The target is the microcin C7 resistance protein MccF from Pseudomonadota.

Target sequence: MDRRSFIKTLAAGAAATTVLSPLAAAGGISGMAGTTGSGLGAGRLPRALKAGDTVRMVAPASAVEDRHHVLIAKESFEALGFNVQLGEHVFGRHGYLSGTDAERAADVNKAFADDSVDAVIAVRGGWGCNRILPLLDYDMIRANNKVLLGYSDITSLMNALYVKTGMVSFHGPNGFSYWADFQAQQFRDVIMDGKSTTMRNYKEKEETLTMMSNRTTTVNGGKAQGVLVGGNLTVLTSLCGTPYFPDLKGKILMLEDVGENIYRIDRFLSQLQLAGHLDGVAGIVFGHCTECDPGGGFGSFTLHEVFAHYFEPLGVPTYTGAQFGHIRDNHILPVGHVVELDADAATLTLLGSAVQTVS

Starting minibinder sequence: MEVTIEEFERKIRELRRELRKGGDFSEAKELRREAKEALRAGDKDRAYFLYQEAYRLARKAYRALRERNPNGDYDEDVLKYP

In silico complex, binder last:
């Protein structure tokens, strides 16, 4: 049996076992209308931030090598109008981590437990959030919902917190990110002003005869609504088989990655497929795969060919190239909140504010 | 293991009782009133959010009371989360 025949057999088997996938996609939002409470399986929204609020920066993952990066992160959030506190172990070092598992978990737990702290901001990603998931105080966090912002390795925290506490958190620029007009406006619109924003790729001014960058590709047309889950593909797949992995049935799955050769993207998607996790997903949006090169050796697939292999057979609304991920102008997207994916327009729209205000 | 509106309301009542010792319950009281209105209107998500915020403000007021009057007689268990 050749490799393509084996993959085709597994894909056909997965498609056969998900013959209800179109029904799940069609029933995602409408099926949720009969439930009590949120009605949509939507996560619980945190309080909107306002100028003068206190944010605490934590380093739950990789160590900070240059203290100036933390100073710049602090000053960026001060420029947004906040009082900024630093977690106790932000400057710690334990190998490539910012501290021991206990130290990094304590900083996260303390930030949620402190009633004077209005938001938790990750300074950076890297690696290490999986190691602290068993050490988080989920009962306390459930009772102390507040904004959590980050991306990359923070995907681990965001999805675990959705699963364990039902909270909404925000995939977007972290403390070390480039904070300029685009990022500041995203933060103001989504997290402060509570706007129902639409993610759409902007058109860059280009000197070429046609647009060469920031393009989207529709894999399967149509519209779907569902709770948004996901983030970094590498990090999300590292949760497979654990109690922290979110159920993807009826969900809108967002994915992006960085620095992974194309065959590794193939491997991660194959893990999701073989585990049955893609069965019943309502829709998929892939952001950027930054520096995702073919790698060495004989030949390669393109990313588009890999995406087509895994996503086309699902038959659910899907597009790629969306403006989020390891890129400068990274949209803020609420993990756990209800969204509409329009694969024909290549947009993702928040269905209602991702935050709540007091009057 | 899910915190309920009833559990938030119970904890808020406990904190209100403790705040009579010289604290300020007024901000928490207003959000609690709005939470009850949202609940009567059937907006359970809004009610849950407002109850959670009222609870946070009540805890904040209680911590401030204890800081101002550290030798007071306080029920330490009122700060345990539900």
């Amino acid at each position: 049996m050749d490799r393509r025949s084996f993959i085709k057999t597994l894909a056909a088997g997965a498609a056969a076992t998900t013959v209800l996938s179109p029904l799940a996609a069609a029933g995602g939002i409408s099926g949720m209308a009969g439930t009590t409470g949120s009605g949509l399986g939507a996560g619980r929204l945190p309080r909107a931030l306002k100028a003068g609020d206190t944010v605490r920066m934590v380093a739950p993952a990789s160590a900070v090598e240059d203290r100036h990066h933390v100073l710049i992160a602090k000053e960026s959030f001060e420029a947004l109008g906040f009082n900024v506190q630093l977690g106790e172990h932000v400057f710690g070092r334990h190998g490539y981590l910012s501290g021991t598992d206990a130290e990094r978990a304590a900083d996260v737990n303390k930030a949620f437990a402190d009633d004077s702290v209005d938001a938790v901001i990750a300074v950076r990603g890297g690696w290490g959030c999986n190691r602290i998931l068993p050490l988080l105080d989920y009962d306390m966090i459930r009772a102390n919902n507040k904004v959590l912002l980050g991306y990359s390795d923070i995907t681990s925290l965001m999805n675990a917190l959705y699963v364990k506490t039902g909270m909404v958190s925000f995939h977007g620029p972290n403390g070390f990110s480039y904070w300029a007009d685009f990022q500041a406006q995203q933060f103001r619109d989504v997290i402060m002003d509570g706007k129902s924003t639409t993610m759409r790729n902007y058109k860059e001014k280009e000197e070429t005869l046609t647009m060469m960058s920031n393009r989207t590709t529709t894999v399967n047309g149509g519209k779907a609504q569902g709770v948004l889950v996901g983030g970094n593909l590498t990090v999300l797949t590292s949760l497979c088989g654990t109690p922290y992995f979110p159920d993807l049935k009826g969900k809108i799955l967002m994915l992006e990655d960085v620095g992974e050769n194309i065959y590794r993207i193939d491997r991660f998607l194959s893990q999701l497929q073989l585990a049955g996790h893609l069965d019943g997903v309502a829709g998929i949006v892939f952001g950027h795969c930054t520096e995702c090169d073919p790698g060495g050796g004989f030949g390669s697939f393109t990313l588009h060919e890999v995406f087509a292999h895994y996503f086309e057979p699902l038959g659910v609304p899907t597009y790629t190239g969306a403006q989020f991920g390891h890129i400068r102008d990274n949209h803020i997207l609420p993990v756990g909140h209800v969204v509409e994916l329009d694969a024909d327009a290549a947009t993702l729209t928040l269905l209602g504010s991702a935050v709540q205000t007091v009057s | 293991m899910e915190v309920t509106i009833e559990e938030f309301e119970r904890k808020i009542r406990e904190l209100r009782r403790e705040l009579r010792k010289g604290g300020d319950f007024s901000e928490a009281k207003e959000l609690r009133r709005e939470a009850k209105e949202a609940l009567r209107a059937g907006d359970k998500d809004r009610a849950y959010f407002l109850y959670q915020e009222a609870y946070r403000l009540a805890r904040k007021a209680y911590r401030a009371l204890r800081e101002r009057n550290p030798n007071g007689d306080y029920d330490e268990d009122v700060l345990k989360y539900p």

All structures and outcomes below are computed predictions, and none has been tested experimentally.

## Mutant 1: K44→H + Y48→D

With K44→H + Y48→D, both in helix 3 of the binder, the modelled interaction gets much stronger than in the starting design. Binder Y48 lies against target R44, and D48 keeps that contact while adding a salt bridge. Binder position 44 has no stable partner as either lysine or histidine. The pose also shifts, bringing in hydrogen bonds from the backbone of binder D45 to target Q356 and from binder Q52 to the backbone of target N145, while the bond between the backbone of binder M1 and target R142 is among the contacts lost. Pairing an acid with the arginine is a plausible source of the gain, although neither replacement is tested alone. This mutant becomes the current lead.

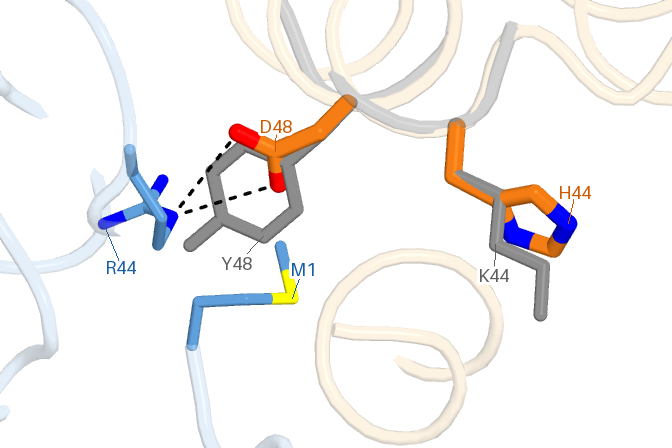
Y48→D and K44→H with target M1 and R44, the old binder laid onto the new pose, showing old side chains in gray, new ones in orange and target residues in blue. The close-ups each come from a single predicted structure, whose polar contacts are dashed; some don't hold up in repeat predictions, and the text doesn't count them.

## Mutant 2: E53→Y + R59→A

The helix 3 pair E53→Y + R59→A is predicted to bind far worse than the current lead. In the lead, binder E53 forms a salt bridge with target R47, and binder R59 hydrogen-bonds to target N144. Tyrosine lacks the charge for the first interaction, and alanine has no side-chain donor for the second. The mutant cannot be placed reliably on the target, and either loss could be responsible. The lead is unchanged.

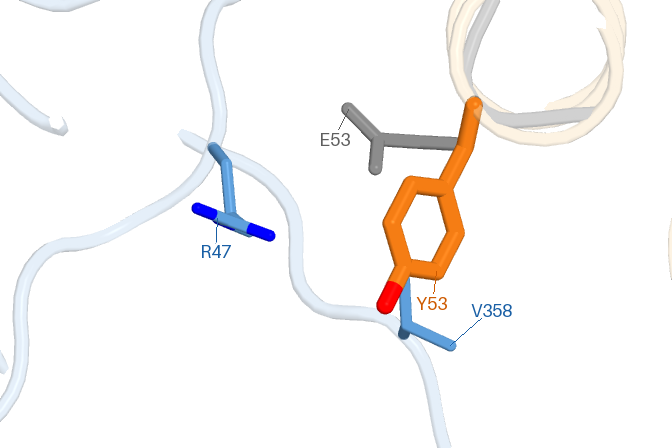
E53→Y with target R47 and V358, the mutant laid onto the earlier design's pose.

## Mutant 3: Y81→F

Y81→F, in the loop at the binder's C terminus, is predicted to strengthen binding. The tyrosine rests against target D139, M140 and A143 and hydrogen-bonds to target N144. Phenylalanine, which lacks the hydroxyl, retains only the contact with A143, so the residue's own contacts do not explain the gain. The benefit may come from the accompanying change in pose, in which binder Q52 meets target N144 and binder P82 settles against target D139, giving up its backbone bond to target R142. F81 is carried forward.

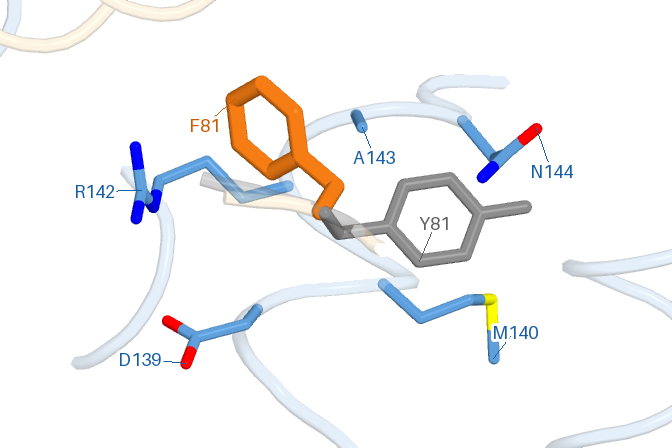
Y81→F with target D139, M140, R142, A143 and N144.

## Mutant 4: R46→E

The helix 3 mutant R46→E is expected to be a much weaker binder. Binder R46 hydrogen-bonds to Q356 and to the backbone of T357 and V358, all in the target's C-terminal tail. Arginine is a long hydrogen-bond donor well suited to backbone carbonyls, whereas glutamate is shorter, negatively charged and unable to donate to them. This probably explains why no dependable binding arrangement emerges. The current lead keeps R46.

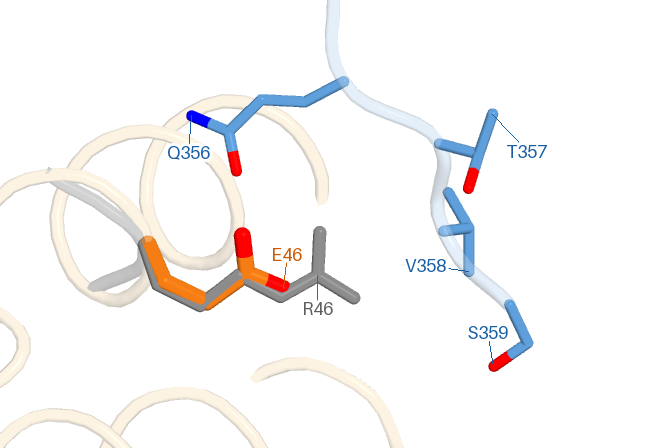
R46→E with target Q356, T357, V358 and S359, the mutant laid onto the earlier design's pose.

## Mutant 5: E2→W + E34→R

Combining E2→W in helix 1 with E34→R in helix 2 gives a mutant that is predicted to bind better. Binder E34 only grazes target V358, but R34 hydrogen-bonds to its backbone. Neither E2 nor W2 has a persistent target contact. As the pose adjusts, binder R46 also reaches the backbone of target S359 and binder E53 comes against target V358, while binder T4 loses a hydrogen bond to target R142. An extra donor beside the target's tail is a reasonable explanation, but the effects of the two replacements cannot be separated. Both enter the current lead.

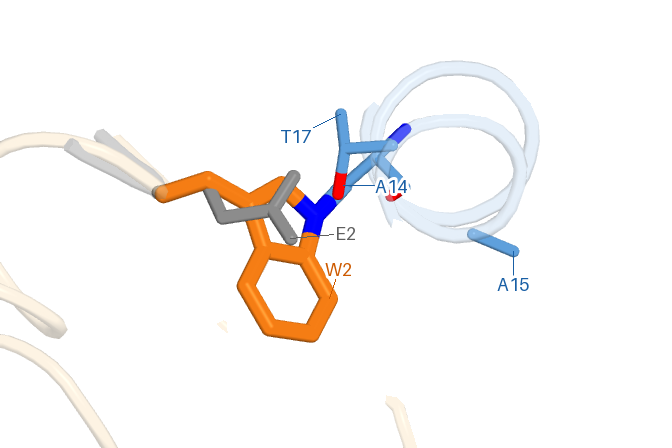
E2→W with target A14, A15 and T17, the old binder laid onto the new pose.

## Mutant 6: F49→E + E53→Y

F49→E + E53→Y, on successive turns of helix 3, is predicted to weaken binding sharply. In the current lead, the ring of binder F49 lies against target R47, Q356, T357 and V358, while binder E53 pairs with R47 and touches V358. The mutant has no trustworthy placement on the target. Glutamate is probably a poor substitute for the broad nonpolar ring, but E53→Y also appears in mutant 2 and could account for the result by itself. Neither replacement is kept.

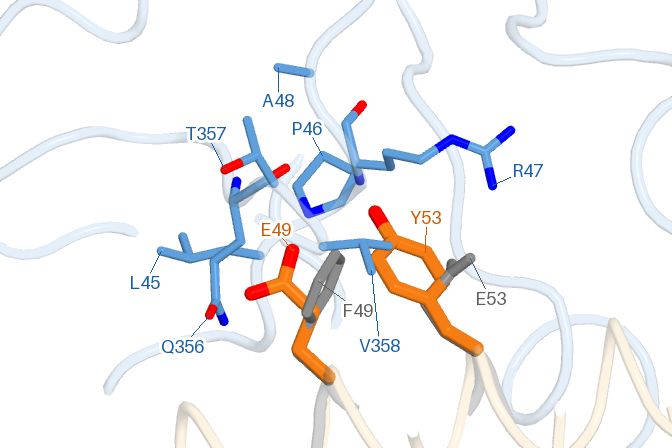
F49→E and E53→Y with target L45, P46, R47, A48, Q356, T357 and V358, the mutant laid onto the earlier design's pose.

## Mutant 7: F8→Y + L31→K

With F8→Y in helix 1 and L31→K in helix 2, the modelled interaction gets far weaker. Binder F8 normally sits against target A143, and binder L31 against target V358. Both partners are small and nonpolar, so a new hydroxyl or charged amine may be costly to bury beside them. The position of the mutant on the target is too uncertain to show which replacement matters more. The current lead stands.

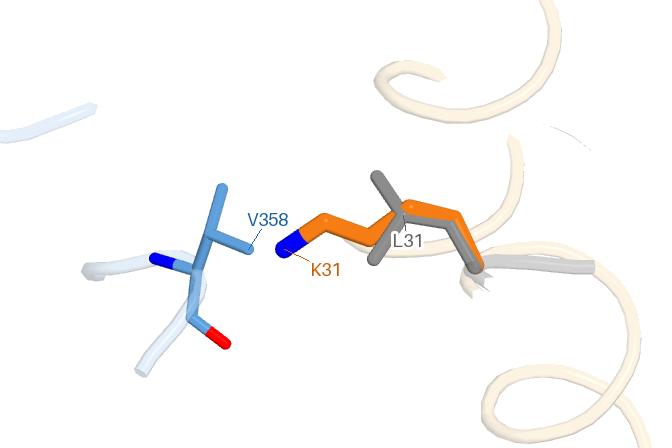
L31→K with target V358, the mutant laid onto the earlier design's pose.

## Mutant 8: E53→F

On its own, E53→F in helix 3 is predicted to bind much worse. The phenylalanine still contacts target R47 and V358, the partners of the original glutamate, but cannot form the salt bridge. The binder also moves, so that its V3 meets target R142 and its E7 loses a salt bridge to that arginine. Filling the space at position 53 appears not to make up for the missing charge, consistent with both mutants containing Y53. E53 is retained.

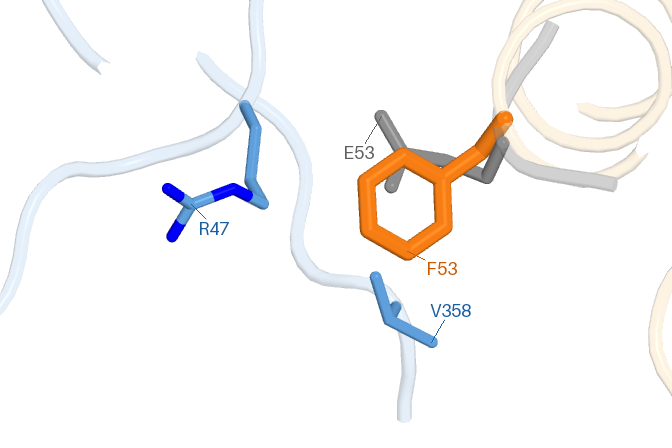
E53→F with target R47 and V358.

## Mutant 9: H44→M + R46→L

H44→M + R46→L, both in helix 3, is expected to yield a far weaker binder. In the current lead, binder H44 touches target I7, whereas M44 finds no lasting partner. Binder L46 only brushes target Q356 and makes none of the arginine's hydrogen bonds to the target's tail. In the shifted pose, binder E7 loses its salt bridge to target R142 and binder D45 its backbone bond to target Q356. Given mutant 4, the loss of the donor at position 46 is a likely cause, though M44 may contribute. The mutant is set aside.

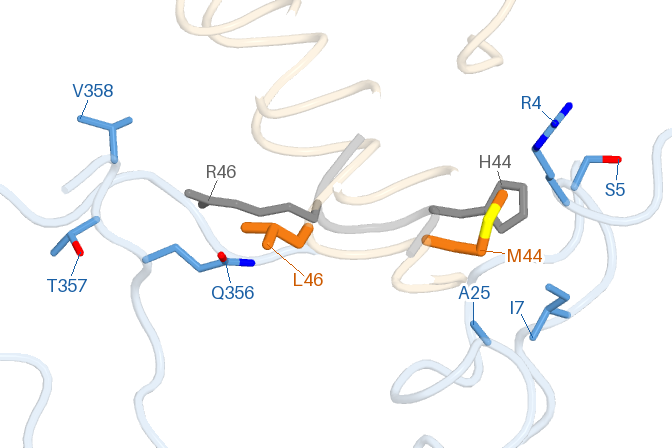
H44→M and R46→L with target R4, S5, I7, A25, Q356, T357 and V358.

## Mutant 10: M1→Y + H44→Y

For M1→Y at the binder's N terminus plus H44→Y in helix 3, the modelled interaction gets weaker. Binder M1 has no regular contact, while Y1 lies against target R44. At binder position 44, the histidine's contact with target I7 gives way to a tyrosine contact with target I29. These local changes offer no clear explanation. The cost may lie in the altered pose, which separates binder Y55 from target A143 and binder P82 from target D139. The current lead keeps M1 and H44.

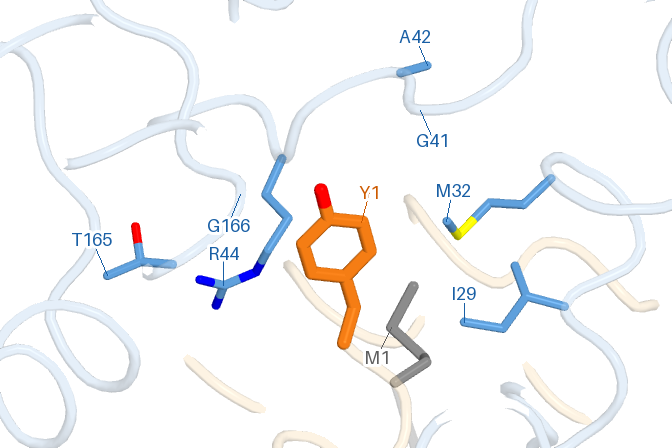
M1→Y with target I29, M32, G41, A42, R44, T165 and G166.

## Mutant 11: E53→I

The single helix 3 replacement E53→I is predicted to weaken binding greatly. Isoleucine loses the salt bridge to target R47 and makes only marginal contact with target V358. The binder shifts, and although its R34 gains a bond to the backbone of target S359, the salt bridge between binder E7 and target R142 is among several losses. An aliphatic side chain thus fares poorly here, as the aromatic ones do, suggesting that the negative charge is what matters. E53 stays in the current lead.

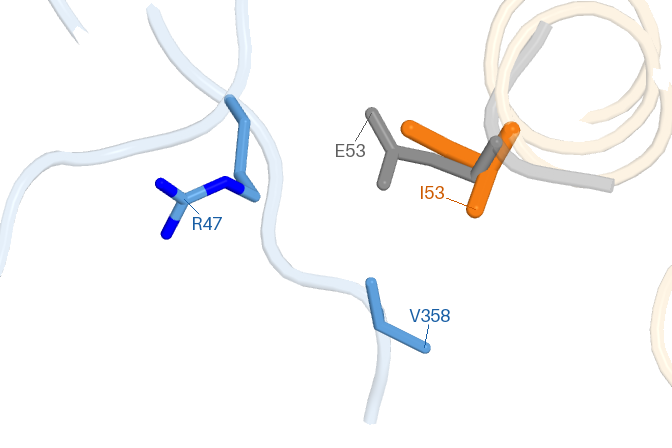
E53→I with target R47 and V358.

## Mutant 12: L31→F + Y55→I

A mutant carrying L31→F in helix 2 and Y55→I in helix 3 is predicted to bind far worse. Binder F31 contacts target V358 as the leucine does, but binder I55 does not maintain the tyrosine's contact with target A143. In the new pose, binder F8 and Q52 also leave A143, and binder R46 loses its bond to the backbone of V358. New contacts from binder W2 and V3 to target R44 and R142, respectively, apparently do not compensate. The shorter residue at 55 or the bulkier one at 31 could be the cause, and neither is adopted.

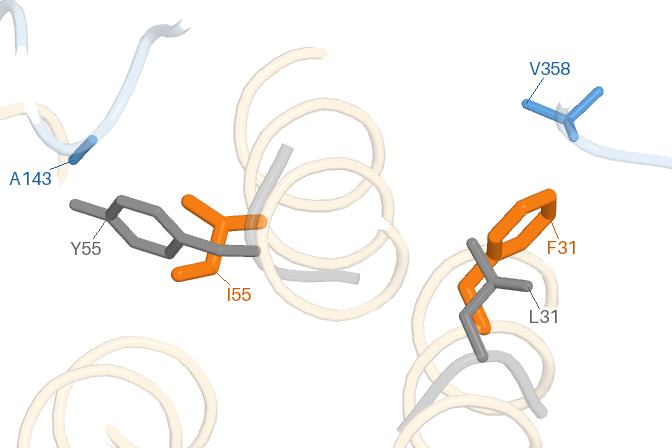
L31→F and Y55→I with target A143 and V358.

## Mutant 13: R46→Q + Q52→R

R46→Q + Q52→R, both in helix 3, is expected to make the binder much weaker. Binder Q46 keeps the hydrogen bond to target Q356 but not the arginine's bonds to the backbone of target T357, V358 and S359. Binder Q52 hydrogen-bonds to target R44 and the backbone of target N145, and also touches target A143. R52 remains against N145 and bonds to the backbone of target L45, but places a positive charge beside target R44. The pose shifts as well. Shorter reach at 46 and repulsion at 52 may both contribute, and the current lead is unchanged.

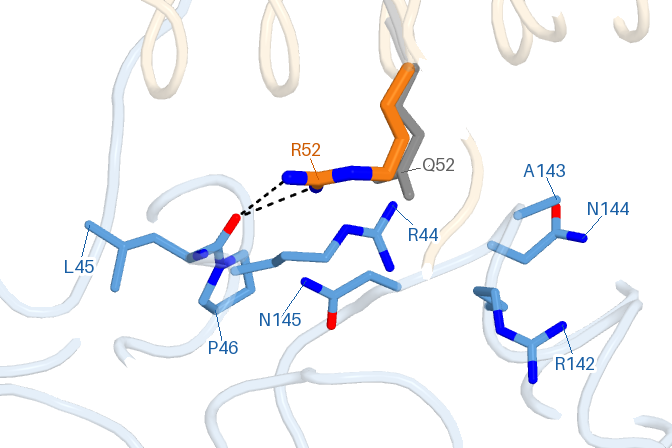
Q52→R with target R44, L45, P46, R142, A143, N144 and N145.

## Final design and target preferences

The best design overall is mutant 5, which carries E2→W + E34→R + K44→H + Y48→D + Y81→F. It is predicted to bind far better than the starting design, and its interface is modelled with confidence.

Final sequence: MWVTIEEFERKIRELRRELRKGGDFSEAKELRRRAKEALRAGDHDRADFLYQEAYRLARKAYRALRERNPNGDYDEDVLKFP

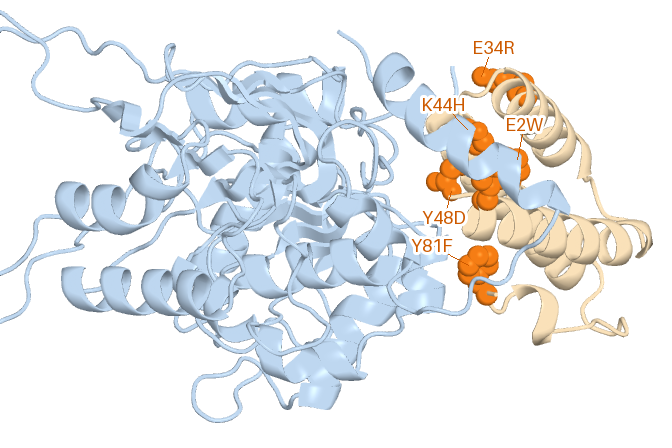
The whole final complex, with the target in pale blue, the binder in pale orange and side chains that differ from the start as orange spheres.

The predictions favor a binder whose helix 3 matches the target's charges, with acidic side chains at binder positions 48 and 53 facing target R44 and R47. Binder E7 likewise pairs with target R142, and binder R59 and R63 with target D115, although these pairs are not tested individually. At the target's C-terminal tail, the favored groups are long hydrogen-bond donors, notably binder R46 and possibly R34, with nonpolar F49 and L31 against target V358. Around target A143, the best design uses the aromatic rings of binder F8, Y55 and F81, with neutral Q52 bonding nearby to target R44 and N145.

The predictions argue most clearly against removing the charge of binder E53 or replacing binder R46. Evidence from paired replacements also cautions, less firmly, against adding polar groups beside target A143 and V358, shortening binder Y55, or placing a positive charge next to target R44.